Side-chain replacements in a nanobody against an aryl sulfotransferase

The target was an aryl sulfotransferase from a Dehalococcoidia bacterium: MGDSMGRSIHHPVGLIHNSPSSTFNGYTLFSTNGGNHATMIDNLGRVVHRWNYDGGIVYAYLLPNGNLLARTKPPGDVEIVKDLGGSSASLIEMDWDSEIVWEYKDPMLHHDYARLPNGNTSALLFKELDEEISQQVKGGHPKEDDPKRILGDVIREITEDGETVNEWEIYKELDFEEDVICPLEHRREWTHANCLNLMPNGDFLISFRNISTVGIISRETGEFLWKWGPGNVFHQHHPTVWKMGTY

The starting nanobody, numbered sequentially like the target, was: AVQLQASGGGFVQPGGSLRLSCAASGFTPSIAGYGWFRQAPGKEREFVSAINWSSGSAYYADSVKGRFTISRDNSKNTVYLQMNSLRAEDTATYYCAAAVAISRRYYEERLYNYWGQGTQVTVSS

The predicted pose of the binder on its target:
Amino acid sequence: MGDSMGRSIHHPVGLIHNSPSSTFNGYTLFSTNGGNHATMIDNLGRVVHRWNYDGGIVYAYLLPNGNLLARTKPPGDVEIVKDLGGSSASLIEMDWDSEIVWEYKDPMLHHDYARLPNGNTSALLFKELDEEISQQVKGGHPKEDDPKRILGDVIREITEDGETVNEWEIYKELDFEEDVICPLEHRREWTHANCLNLMPNGDFLISFRNISTVGIISRETGEFLWKWGPGNVFHQHHPTVWKMGTY
Amino acid sequence: AVQLQASGGGFVQPGGSLRLSCAASGFTPSIAGYGWFRQAPGKEREFVSAINWSSGSAYYADSVKGRFTISRDNSKNTVYLQMNSLRAEDTATYYCAAAVAISRRYYEERLYNYWGQGTQVTVSS
């Protein structure tokens, strides 16, 4: 057998990264980074529907009620999050006609969120850490312009009215000796959470790029129930849990 | 924190016009929408109009629809309420309010996190 199989490099770039792909009897939902659309296709690749929003549809998924829940383009003039990957100005819910039925704005929003069964939304936000904590955070690639206060992550639960009903300050549950910034990353963020999922029991399944870690966080206590990833700088050179569409 | 300053109230004859302004200061990029409410003496405060800041979509109470127009000026962080064809029943203190989340329940006071002091509108001959 001298015949080598040809390979097809499909870069489901943006399409998989920016949409919570799900098969609802043969439908797939896509969005593109930097774009204003989310597109739904059937199993034959035919466009069934498209949502449009001029503020951007960077990442989106379909709610059970048929509405689209999305995050928008980064805030334009907020220096602390300037050029941070995954930064978003708002979360929006749109109906089938692309009309905004709900919008929550916070310039610290980033990457991922989950609609809860009770109608609230859990979301990732950056949190600027105080200087004392920031000085204790180890690792990363030092640069002359590194900030004195680095960013950590929080999970915030938000009501329909924008009220914060709880916050899980993830950085308070980390260990300065074990949770070290990967040497390939700059010292601007400790953890860079990039995926937030709900377990069936409501606990959080979450991934962190900058510490090459996947964990389960108790929604009740805020503590890590389970954590997998490198425990020191040398083992973090090759992060093994990368999610397409979150980088 | 956000502070709201409403202005532009005054005395006007029936059929006249006024433009109210609501300037936001201490503002952060966290405001998703603004609303106008009014309260006549001895009555409960009622919804007048709302605007989604990002999209510019506008909403009106039935009692003012077609006579009032809400608008925004992004460069001044200011919301306006143009009130035309004013009637005696429009006499009230007008309050502007701001919300970090805006939804189809824009007519409910509990949606709004920040409130201005109000400006008096009096429609009388």

All structures and changes in binding were computed predictions, not measurements.

The first round made two replacements in the binder's CDR3 loop, I to Y at position 102 and R to K at position 105. I102 had shared a backbone hydrogen bond with target E103, and R105 a salt bridge with target E160. When the pair was introduced, predicted binding declined, and the starting design remained the current lead. Both interactions survived and Y102 reached target I100, but neighbouring contacts shifted, and binder R104 lost its backbone bond to target V101. The loop may have fitted less well, through either replacement.

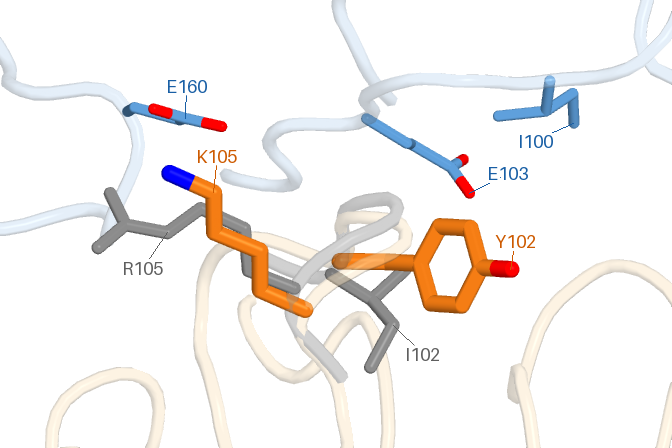
I to Y at position 102 and R to K at position 105, with old side chains gray, new ones orange, and target I100, E103 and E160 blue. Dashes in these pictures mark polar contacts in a single prediction; the discussion ignores those that don't recur across predictions.

The second round replaced V with Y at position 100 and R with S at position 104, both in CDR3. V100 had touched target Y104 and G162 and bonded to the backbone of K105, while R104 had held target D95 by a salt bridge and V101 by packing and a backbone bond. The variant was predicted to come out far behind the current lead and was dropped. It could not be placed reliably on the target, so crowding by tyrosine and loss of the salt bridge were only possible explanations.

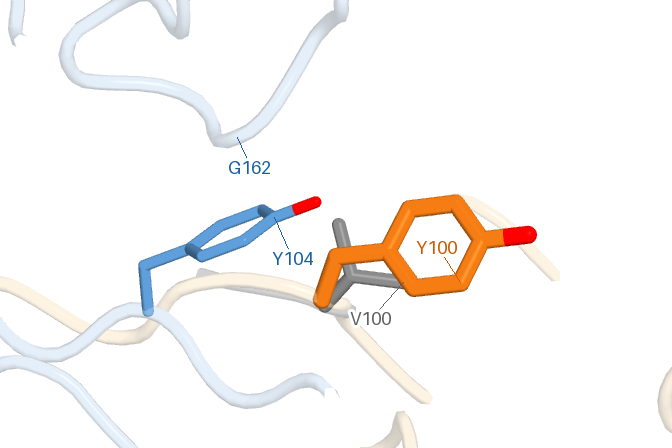
V to Y at position 100, with target Y104 and G162.

The third round combined N to L at position 52 in CDR2 with N to S at position 113 in CDR3. N52 had hydrogen-bonded to target E103, and N113 had grazed target D161. The computed effect was favorable, and the variant became the current lead. L52 rested against target I100, while S113 made no lasting contact. Hydrophobic packing plausibly repaid the lost hydrogen bond, although neither replacement was tested alone.

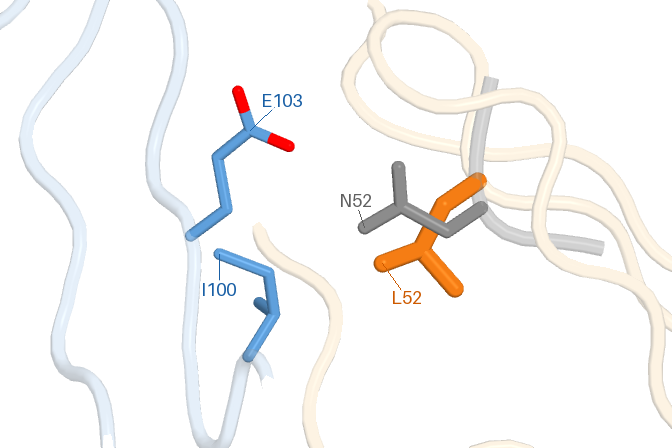
N to L at position 52, with target I100 and E103.

The fourth round made a single replacement, V to N at position 100, where valine had lain against target G162 and bonded to the backbone of K105. This was expected to strengthen the complex, and it was carried forward. N100 kept the backbone bond and leaned on target Y104. Its flat, neutral amide may have suited that aromatic neighbour better than branched valine did.

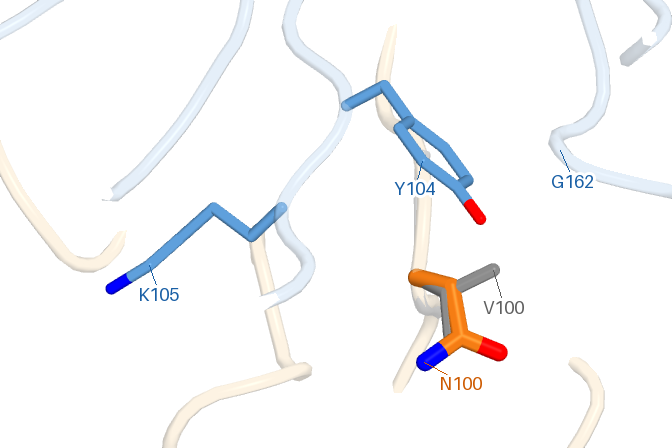
V to N at position 100, with target Y104, K105 and G162.

The fifth round paired P to F at position 29 in CDR1 with A to V at position 101 in CDR3. P29 had touched target V78 and P107, and A101 target Y104. When both entered the current lead, predicted binding fell sharply, and neither was kept. F29 exchanged target P107 for D77, and the new valine met target W102, Y104, D161 and G162. Those additional contacts may have reflected crowding in a space suited to alanine.

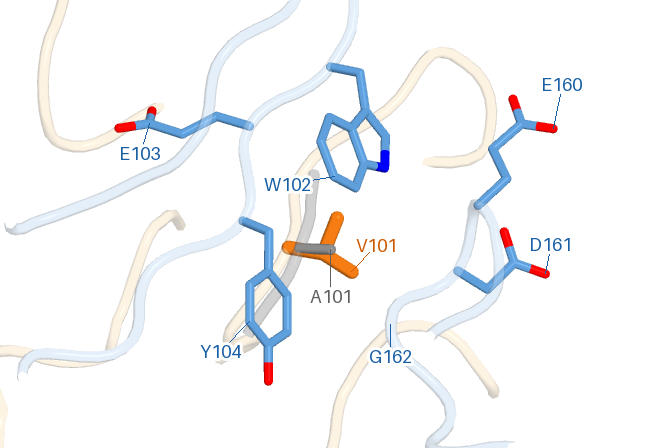
A to V at position 101, with target W102, Y104, D161 and G162.

The sixth round tried S to N at position 55 in CDR2 and I to W at position 102. S55 had no regular partner, and I102 had offered only its backbone bond to target E103. The pair came out ahead in the prediction and joined the current lead. Binder W102 retained that bond and spread over target I100 and V101, while N55 merely brushed target I100. The broad ring covering hydrophobic residues was a plausible cause, though its contribution was not isolated.

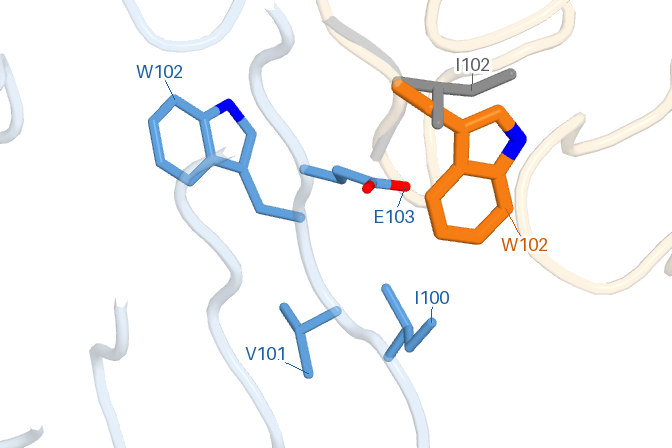
I to W at position 102, with target I100, V101, W102 and E103.

The seventh round brought N to E at position 100 and W to F at position 102. The asparagine had rested on target Y104, and the tryptophan on target I100 and V101. The modelled effect was unfavorable, so the current lead stood. Both backbone bonds persisted and binder A32 gained contact with target E103, but the packing at both replaced positions disappeared. Either loss could have mattered.

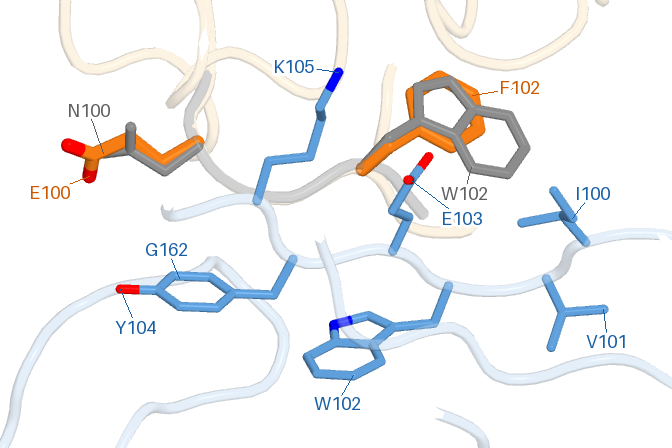
N to E at position 100 and W to F at position 102, with target I100 through K105 and G162.

The eighth round tested N to E at position 100 alone, again replacing the amide beside target Y104. This was expected to weaken the complex and was not retained. E100 kept only the backbone bond to target K105. A longer, charged side chain seemed poorly suited here, and it could have accounted for the preceding decline.

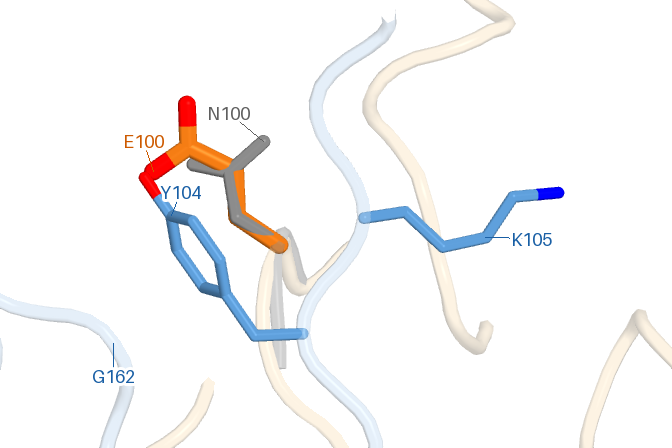
N to E at position 100, with target Y104, K105 and G162.

The ninth round made P to I at position 29 and A to S at position 101. P29 had spanned target V78 and P107, and A101 had by then touched target Y104 and D161. When these were introduced, predicted binding declined, and both were discarded. I29 kept only target P107. S101 hydrogen-bonded to target W102 and the backbones of E103 and E160, while binder W102 lost its packing. The new bonds may not have repaid the cost of stripping water from a hydroxyl and disturbing the loop.

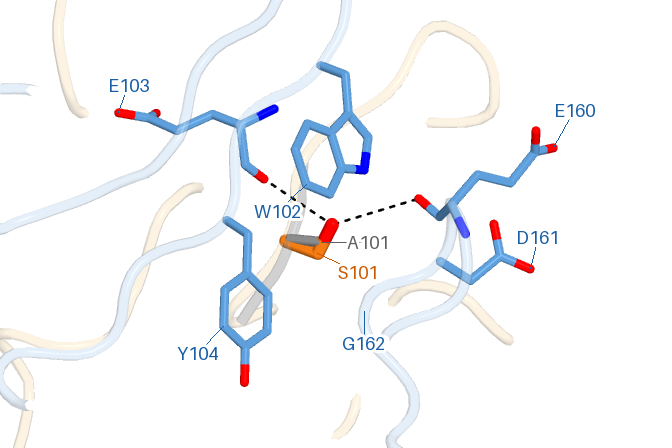
A to S at position 101, with target W102, E103, Y104, E160 and D161.

The tenth round combined N to V at position 100 with A to T at position 101. Both old residues had touched target Y104, and the alanine also D161. The variant was predicted to fall far behind the current lead and was set aside. V100 kept the same partners as asparagine, while T101 pressed against target W102, D161 and G162 and bonded to the G162 backbone. Undoing the fourth round probably explained part of the loss, and a branched side chain at position 101 may again have been too bulky.

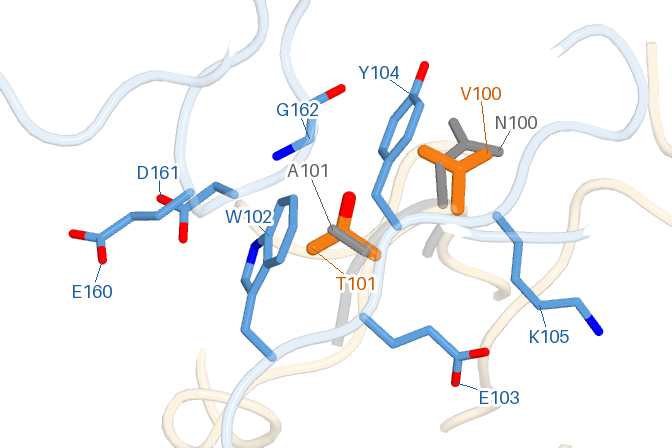
N to V at position 100 and A to T at position 101, with target W102, Y104, K105, D161 and G162.

The eleventh round joined P to L at position 29 with W to F at position 102. The proline had contacted target V78 and P107, and the tryptophan target I100 and V101. The computed effect was about neutral, and the current lead stayed. L29 touched only target P107, F102 kept only its backbone bond, and binder A32 again reached target E103. Unless opposing effects cancelled, the extra packing of tryptophan was dispensable, and a smaller aromatic ring could serve.

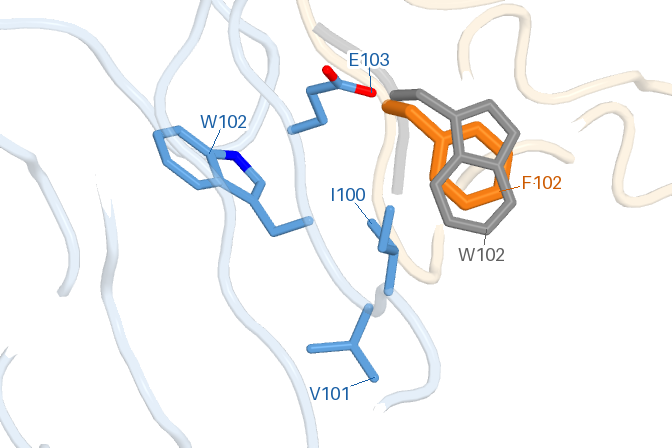
W to F at position 102, with target I100, V101, W102 and E103.

The twelfth round tested S to F at position 54 in CDR2, where serine had hydrogen-bonded to target E103. The replacement was expected to weaken the complex greatly and was rejected. F54 lay against target Y53, D54 and G55, and binder L52 lost contact with target I100. The ring apparently sacrificed a useful hydrogen bond and unsettled the neighbouring packing.

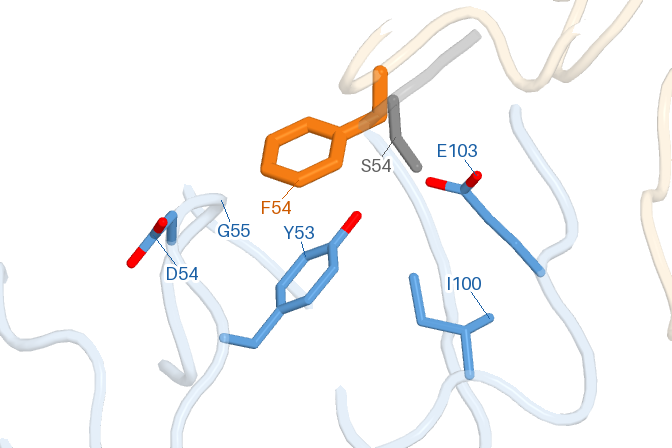
S to F at position 54, with target Y53, D54, G55, I100 and E103.

The thirteenth round made S to Y at position 103 and R to N at position 110, both in CDR3. S103 had lightly touched target V101, W102 and E160, and R110 had formed a salt bridge with target D161. When the pair was introduced, predicted binding dropped steeply, leaving the current lead in place. Y103 met target W102, E160 and D161 and hydrogen-bonded to the last, which N110 scarcely reached. A neutral bond was probably a poor substitute for the charge pair, although the bulk of tyrosine could also have contributed.

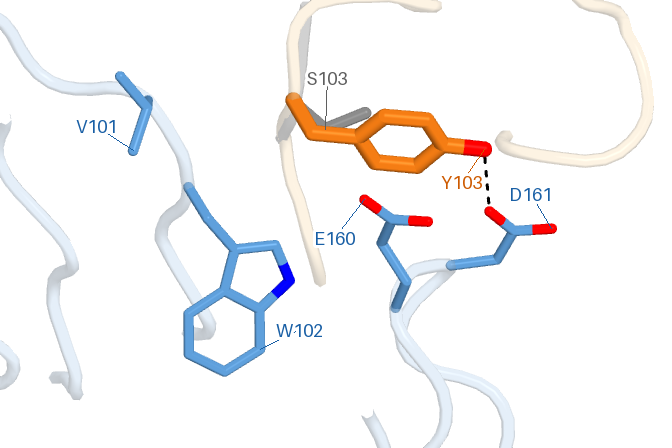
S to Y at position 103, with target V101, W102, E160 and D161.

The fourteenth round tried P to F at position 29 and S to A at position 30, both in CDR1. P29 had rested on target V78 and P107, and S30 had skimmed target K105, D106 and P107. The pair came out behind the current lead in the prediction and was not kept. F29 again moved to target D77 and V78, and A30 made only faint contacts. Phenylalanine had now featured in two losses, which suggested a poor fit without proving it.

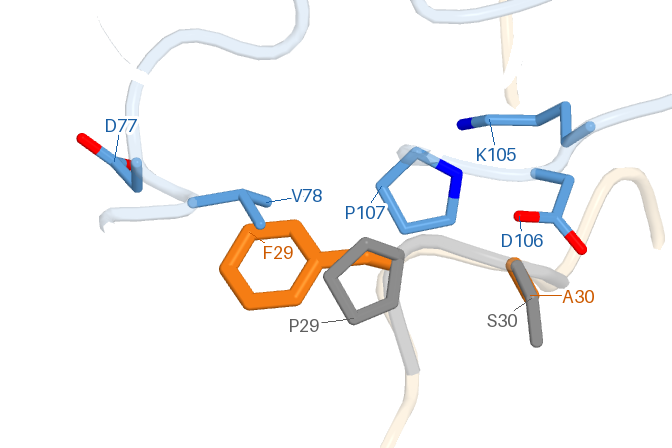
P to F at position 29 and S to A at position 30, with target D77, V78, K105, D106 and P107.

The best design came from the sixth round and was predicted to bind far better than the start, with a confidently modelled interface. It carried L52, N55, N100, W102 and S113: AVQLQASGGGFVQPGGSLRLSCAASGFTPSIAGYGWFRQAPGKEREFVSAILWSNGSAYYADSVKGRFTISRDNSKNTVYLQMNSLRAEDTATYYCAAANAWSRRYYEERLYSYWGQGTQVTVSS

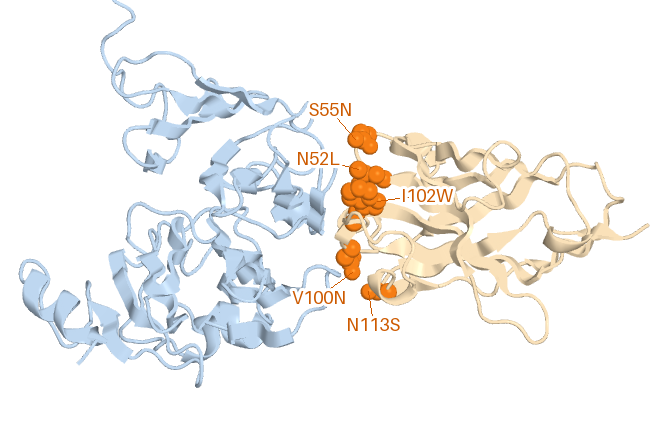
The final complex, with the target pale blue, the binder pale orange and side chains that differ from the start as orange spheres.

Overall, the predictions favored a CDR3 whose positions 100 and 102 paired, backbone to backbone, with target K105 and E103. They preferred asparagine to valine or glutamate at binder position 100, and favored designs with a small alanine at 101 and tryptophan at 102, where phenylalanine appeared tolerable. Around this core, binder R104, R105 and R110 matched the negative charges of target D95, E160 and D161. Support came from hydrophobic L52 on target I100, the small hydroxyl of S54 on target E103, and compact P29 on target V78 and P107.

The clearest things to avoid in the binder were negative charge at position 100 and a bulky ring at 54. Paired replacements also argued, less directly, against enlarging A101, placing phenylalanine at 29 or giving up the interface arginines. Several losing variants gained contacts or hydrogen bonds, so the predictions appeared to favor added packing only where the existing fit could accommodate it.